# Reshaping a nanobody against a DUF3006 protein

Target, a DUF3006 domain-containing protein from Clostridiaceae: MKVLIDRFEGDYAVCERENREIINIEKYKIPKEAKEGDVLIIENDRIIIDKEETEKRKKEIEALTDDIWE

Starting nanobody, numbered sequentially along the chain: QVQLVETGGGLVQAGGSLRLSCAASGRTASIAIMAWFRQAPGTEREFVALIKRNGDTKYADSVKGRFVISRDNDKNMAYLQMNSLKSEDTAIYYCGARTIYIPLGSSYYEDYDYWGQGTQVTVSS

A model of the two together, with the target as the first chain:
């Protein structure tokens, strides 16, 4: 299962699934280096950062900001 | 949804300095750009500076060399350091954010602009 980290609130990461369902994940269960906007892979209570998907999404968003607010 | 709150405005003498802060809350991961705009009475809102999540910046010609925008992505804060202030810089300063949201597994995106309530900066001669 993949989720997108939207924000951190207290002891939780507020995350979003592909169907836009919000799930809260306790911070101690996720990698300490995880940040807002990172994509996580969740398998059998193991949670890791999907670095490839995370970087792909960052580049896509950067391309969409090239001409705004001029 | 994103909420923006500006702080740091006030009265300062010409030639002085002031630092504005903007705190973002809500769906902050989607914030791609943070920016400052300003509006003096009887004028249209004008662009001052922007900073992208990757650190890229852009400034209006009228503030280049005097103002520095910065951003702390971990705290969802943007800052505007205003130096060598002039009476022409007197305005209400608004923090803005542009969100770009790409749902997981999607090829489309949504974008929205959000604005704070503004903070007054007054530069006396």
């Amino acid at each position: 299962m993949k989720v997108l980290i939207d924000r951190f609130e207290g002891d939780y990461a507020v995350c979003e699934r592909e169907n836009r369902e919000i799930i809260n994940i306790e911070k101690y269960k996720i990698p300490k280096e995880a940040k807002e906007g990172d994509v996580l892979i969740i398998e059998n209570d193991r949670i890791i950062i999907d670095k490839e998907e995370t970087e792909k999404r960052k580049k896509e968003i950067e391309a969409l900001t090239d001409d705004i607010w001029e | 949804q994103v909420q923006l709150v500006e702080t740091g405005g006030g009265l300062v003498q010409a030639g002085g300095s002031l630092r504005l802060s903007c705190a973002a809350s809500g769906r902050t991961a989607s914030i791609a750009i943070m920016a400052w705009f300003r509006q003096a009475p009887g004028t249209e809102r004008e662009f001052v500076a922007l900073i992208k999540r990757n650190g890229d910046t852009k400034y209006a010609d009228s503030v280049k060399g005097r103002f520095v925008i910065s951003r702390d992505n971990d705290k969802n804060m943007a800052y505007l350091q205003m130096n060598s202030l002039k009476s022409e810089d007197t305005a209400i300063y608004y923090c803005g954010a542009r969100t770009i949201y790409i749902p997981l597994g999607s090829s489309y995106y949504e974008d929205y602009d959000y604005w704070g309530q503004g903070t007054q900066v007054t530069v006396s001669s």

All structures and binding effects here are computed estimates that await experimental confirmation.

## Round 1: L50F+A97L+Y108S

Does L50F+A97L+Y108S leave the nanobody binding better or worse than the starting design, our first reference?

Prediction: Far worse. No reliable complex emerges. Binder L50 and A97 originally graze target W69, so bulkier side chains may crowd it. Serine is also probably too short to keep Y108's hydrogen bond to target R20.

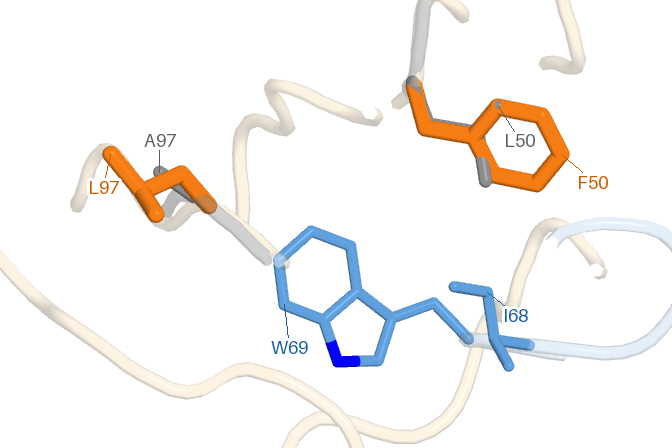
L50F+A97L overlaid on the earlier pose near I68 and W69, with old side chains gray, new ones orange and target residues blue. Dashes in these pictures mark polar contacts in a single prediction; some don't hold up in repeat predictions, and the text doesn't count them.

## Round 2: T28Y+A29P+A97W

Does T28Y+A29P+A97W weaken or strengthen the association?

Prediction: Weakens it. In CDR1, T28's hydrogen bond to target E36 disappears, as does A29's backbone bond to target D6, plausibly because proline has no amide hydrogen to donate. Despite its size, W97 still only brushes target W69.

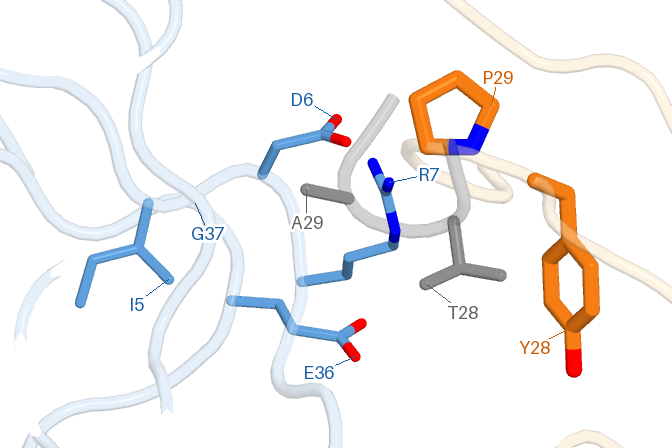
T28Y+A29P beside target D6, R7 and E36.

## Round 3: Y101I+I102P+L104F+S107G

Briefly: Y101I+I102P+L104F+S107G and binding?

Prediction: Greatly impairs it. In CDR3, isoleucine cannot reproduce Y101's hydrogen bond to target E16, and A29's backbone bond to target D6 also goes. F104 reaches more target residues than leucine does, so a broader footprint guarantees nothing.

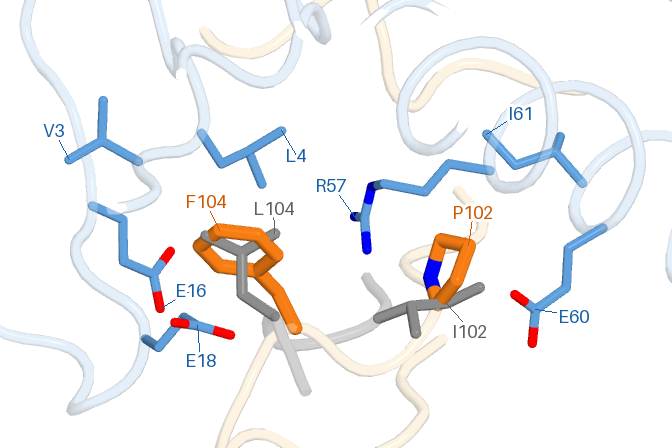
I102P+L104F near target V3, L4, E18 and R57.

## Round 4: A32M+A97R+R98W+I102R

Is A32M+A97R+R98W+I102R a stronger binder than the reference?

Prediction: No, much weaker. R102 forms salt bridges with target E53 and E60 but brings positive charge close to target R57. Position 98 trades target W69 for I68, and R97 finds no stable partner. M32's closer fit against target I61 and T65 apparently cannot compensate.

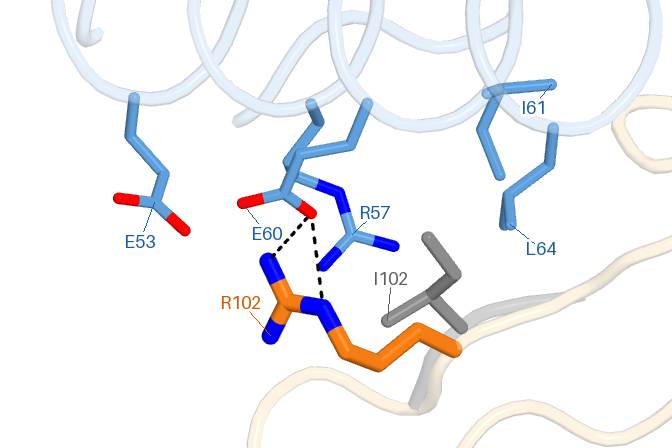
I102R among target E53, R57 and E60.

## Round 5: R27K+K52R+L104E

What does R27K+K52R+L104E do to target engagement?

Prediction: Probably much weaker engagement. The complex cannot be placed reliably. Binder L104 normally nestles against target V3, L4 and V39, beside acidic E18, a setting that should disfavor glutamate. The other replacements keep their charge but could disturb R27's salt bridges and K52's hydrogen bond.

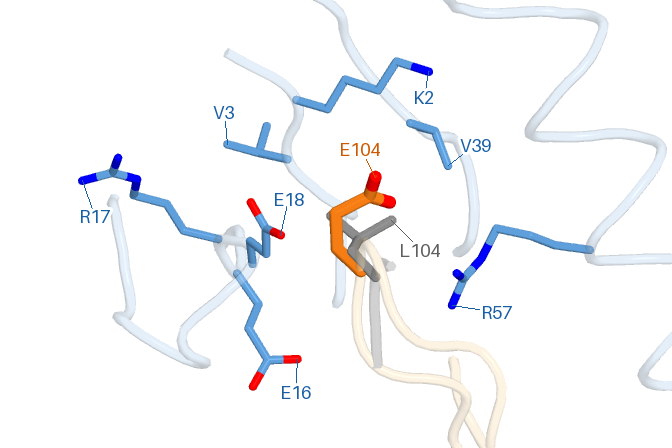
L104E near target V3, E18 and V39.

## Round 6: L50G+N54V+P103G+E110D

Is binding better or worse with L50G+N54V+P103G+E110D?

Prediction: Far worse. There is no dependable pose to inspect. Shortening binder E110 could break its salt bridge with target R20, while glycine in place of P103 may loosen CDR3.

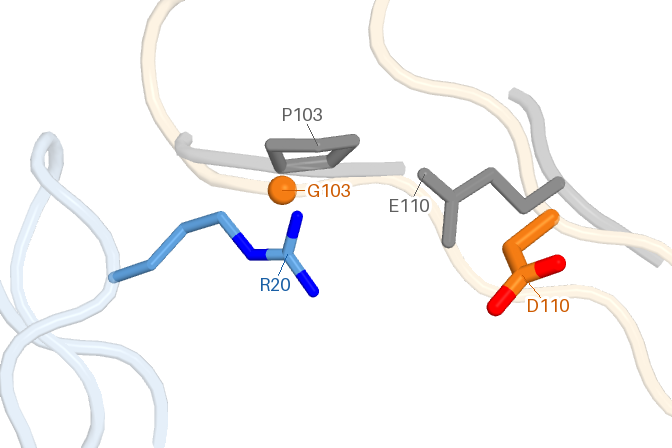
P103G+E110D beside target R20.

## Round 7: A29W+L104T+Y108V

Does A29W+L104T+Y108V strengthen or weaken the association?

Prediction: Weakens it greatly. The smaller, more polar T104 gives up leucine's hydrophobic patch and meets only target K2. V108 loses the bond to target R20. W29 spreads onto target L4 and G37, but binder T28 and N76 both release target E36.

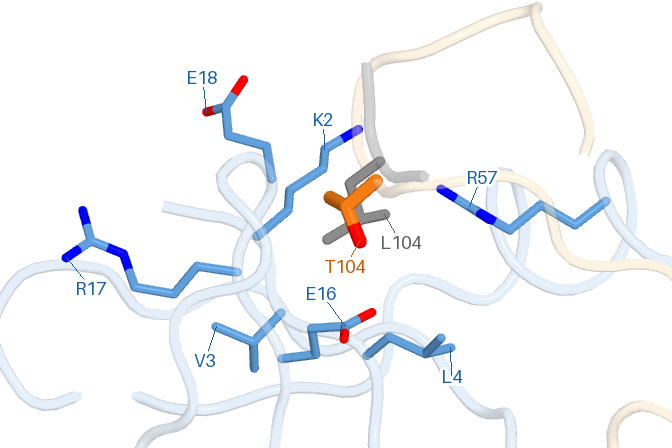
L104T near target K2, V3 and L4.

## Round 8: R27Q+K58R+Y101H

In brief, how does R27Q+K58R+Y101H affect binding?

Prediction: Improves it. Q27 stays against target D6 without arginine's salt bridges to D6 and E16, suggesting these are dispensable. H101 preserves the hydrogen bond to target E16 with a smaller ring, and R58 begins to reach target I68 and E70. No replacement can be credited alone; all three enter the new reference.

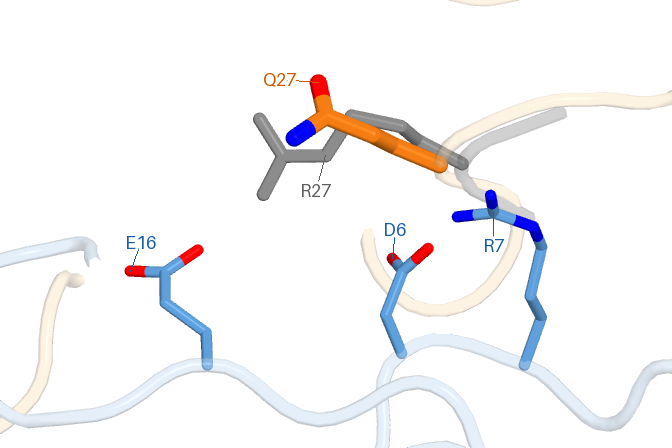
R27Q beside target D6, R7 and E16.

## Round 9: K52R+Y108F+Y109T+E110Y

Does K52R+Y108F+Y109T+E110Y bind more strongly than the reference?

Prediction: No, far more weakly. In CDR2, R52 still lies against target T65 but loses lysine's hydrogen bond to its backbone. Neutral Y110 forfeits the salt bridge with target R20, and T109 offers target L64 less nonpolar surface.

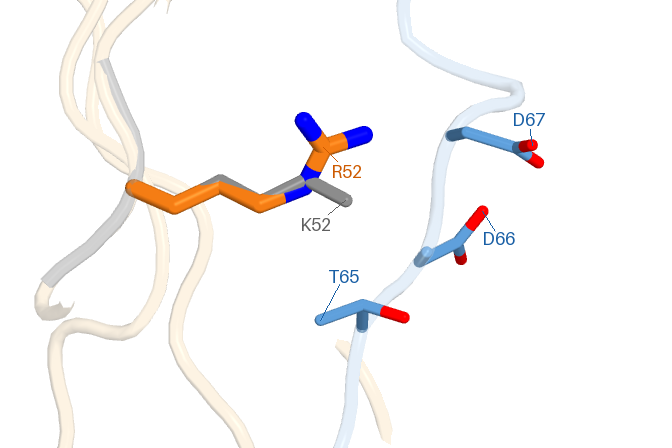
K52R near target T65 and D66, with the old binder overlaid on the new pose.

## Round 10: N54E+I100L+E110D

What follows for engagement from N54E+I100L+E110D?

Prediction: Probably weaker engagement. E54 puts a negative charge next to target E62. D110 keeps its charge but loses the salt bridge with target R20, suggesting that reach matters. L100 retains isoleucine's contacts with target I61 and L64.

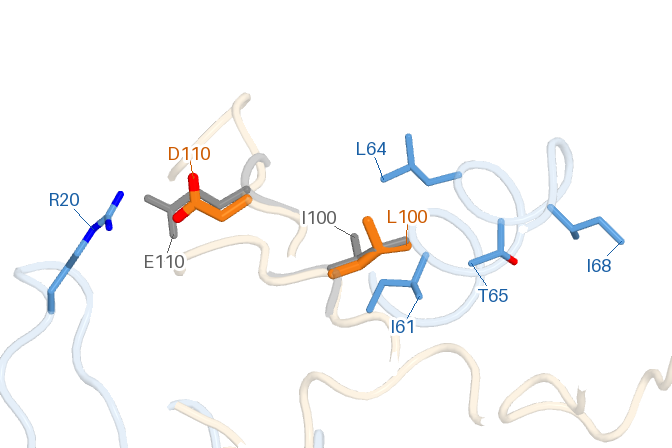
I100L+E110D with target R20, I61 and L64.

## Round 11: A35S+P103V+Y109H

Does A35S+P103V+Y109H leave binding better or worse?

Prediction: Worse. The replaced positions keep their respective target partners, W69, R20 and L64, so contacts explain little, although binder L104 slips off target L4. Serine and histidine may be too polar for their hydrophobic neighbors.

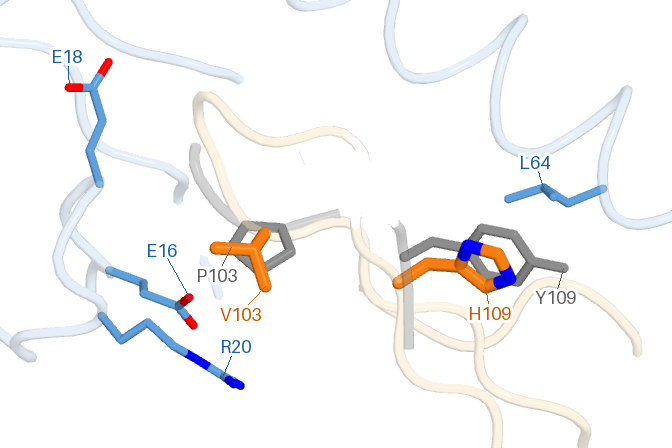
P103V+Y109H near target R20 and L64.

## Round 12: R98Y+I102E+Y112K

Is the association weakened or strengthened by R98Y+I102E+Y112K?

Prediction: Strengthened. E102 keeps the backbone hydrogen bond to target R57 and adds a salt bridge with it, which may outweigh repulsion from nearby target E60. Y98 offers an aromatic ring to target I68 and W69, while position 112 remains out of contact. The three carry forward together as the reference.

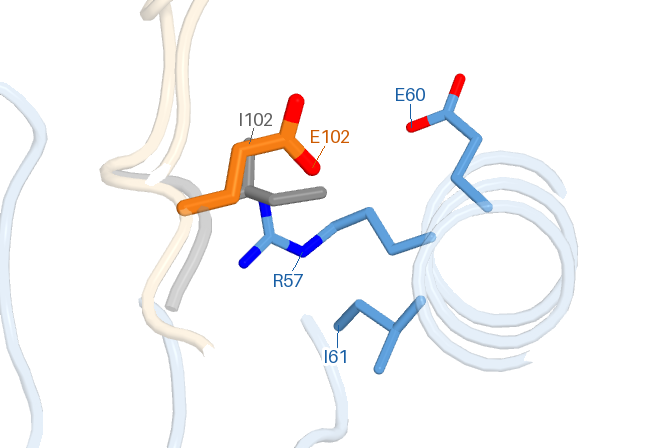
I102E beside target R57, E60 and I61.

## Round 13: N54L+I100Y+D113L

Briefly: N54L+I100Y+D113L and binding?

Prediction: Impairs it. L113 sits more closely against target W69, and L54 and Y100 keep their predecessors' partners, but binder E102 loses its salt bridge with target R57. Perhaps the bulky tyrosine against target I61 and L64 shifts the loop.

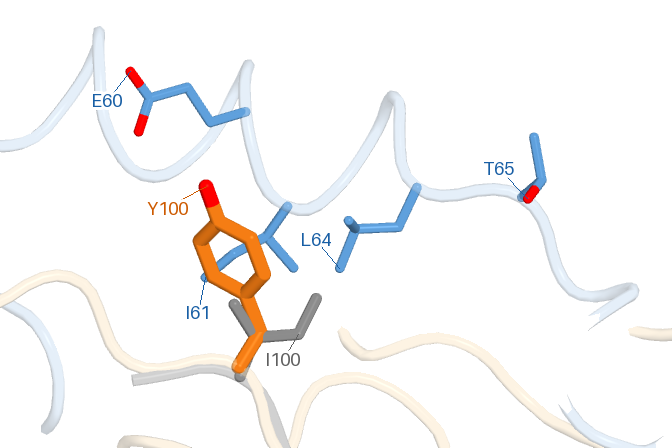
I100Y against target I61 and L64.

## Round 14: T28P+L104E+D113G

Is T28P+L104E+D113G a stronger binder than the reference?

Prediction: No, much weaker. No trustworthy arrangement appears. As in round 5, glutamate at binder position 104 would face a largely hydrophobic patch. Proline also removes the T28 hydroxyl available to bond with target E36.

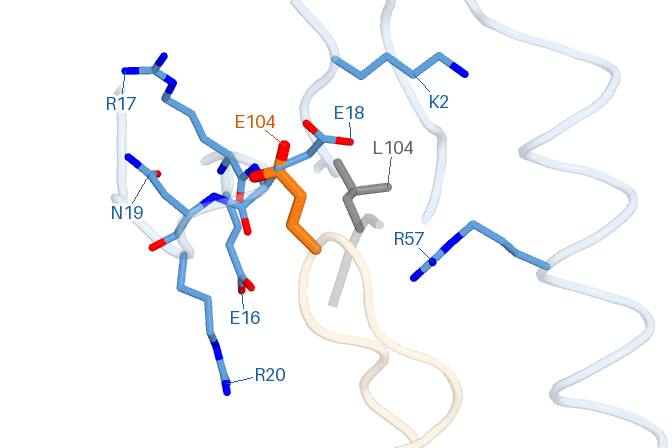
L104E overlaid on the earlier pose near target K2, E18 and R57.

## Round 15: A32V+N54H+L104I+Y109D

How does target engagement respond to A32V+N54H+L104I+Y109D?

Prediction: Probably much weaker engagement. D109 sets a charge against hydrophobic target L64, a likely penalty. I104 holds the nonpolar patch but trades target K2 and R57 for R17. Elsewhere, binder A29 loses its backbone bond to target D6, and framework D74 its salt bridge with target K35.

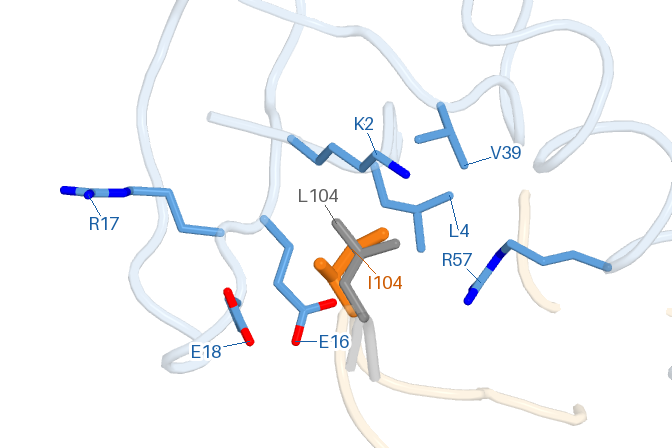
L104I among target L4, R17 and V39.

## Round 16: S106G+Y108G+Y109I+D111S

Is binding better or worse with S106G+Y108G+Y109I+D111S?

Prediction: Better. I109 maintains the contact with target L64 using a wholly nonpolar side chain. The other three positions make no lasting target contact before or after, so any contribution may come through CDR3's shape or charge. Contacts do not settle the cause, and all four join the reference.

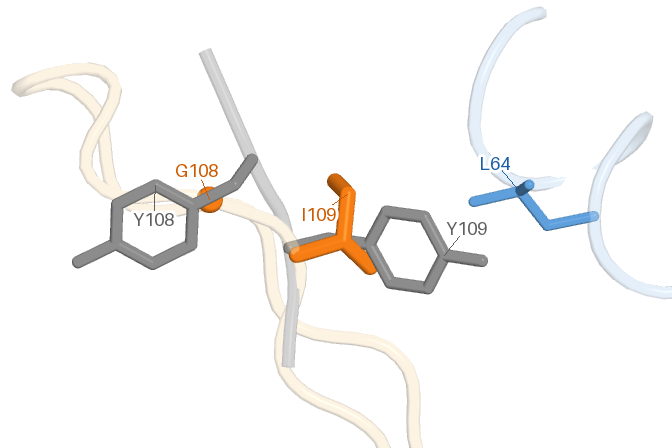
Y108G+Y109I near target L64.

## Round 17: N54I+Y98W+P103I

Does N54I+Y98W+P103I weaken or strengthen the association?

Prediction: Weakens it greatly. With no credible pose, the reasons are tentative. Tryptophan may fit poorly where Y98 meets target I68 and W69, and replacing P103, which rests on target R20, removes a constraint on the loop.

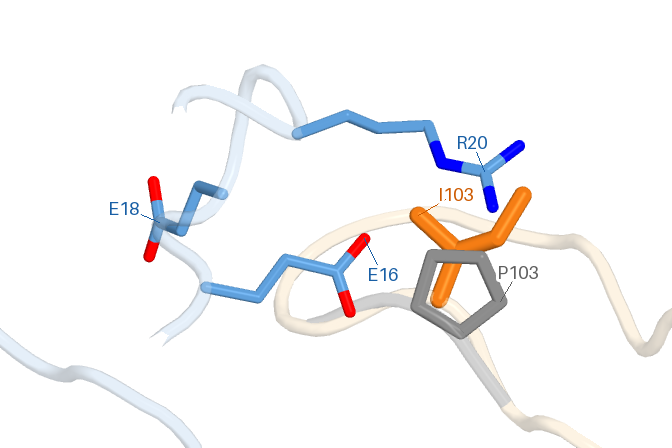
P103I near target E16, E18 and R20.

## The best design

The round 16 design is the best overall, combining the replacements from rounds 8, 12 and 16. It has a confidently modelled interface and is predicted to bind far better than the start.

Final sequence: QVQLVETGGGLVQAGGSLRLSCAASGQTASIAIMAWFRQAPGTEREFVALIKRNGDTRYADSVKGRFVISRDNDKNMAYLQMNSLKSEDTAIYYCGAYTIHEPLGGSGIESKDYWGQGTQVTVSS

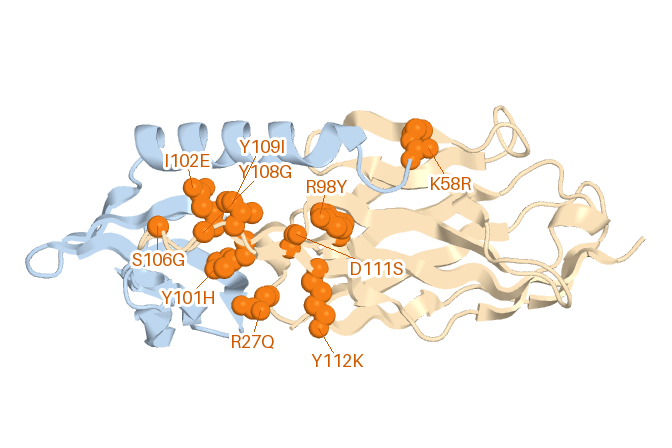
The final complex, with the target pale blue, the binder pale orange and side chains changed from the start as orange spheres.

## What this target wants

The predictions favor hydrophobic cover in three places. Binder L104 meets target V3, L4 and V39. Binder I100 lies against target I61 and L64, with I109 joining it on L64. Binder I33, A35, F37, L50, Y98 and W115 surround target W69.

Around these, they favor well-placed polar groups: acidic E102 and E110 for target R57 and R20, H101 for target E16, and T28 and N76 for target E36. Binder K52 pairs with target T65 and D66, R58 with W69's backbone, and D74 with K35. Small A29 supplies a backbone bond to target D6.

The predictions argue against replacing L104 or P103, shortening E110, or putting proline at 28 or 29, arginine at 52 or 102, tryptophan at 98, or a charge at 109. Every variant at position 54 also falls short. Because replacements always come in groups, these preferences are inferences rather than isolated effects.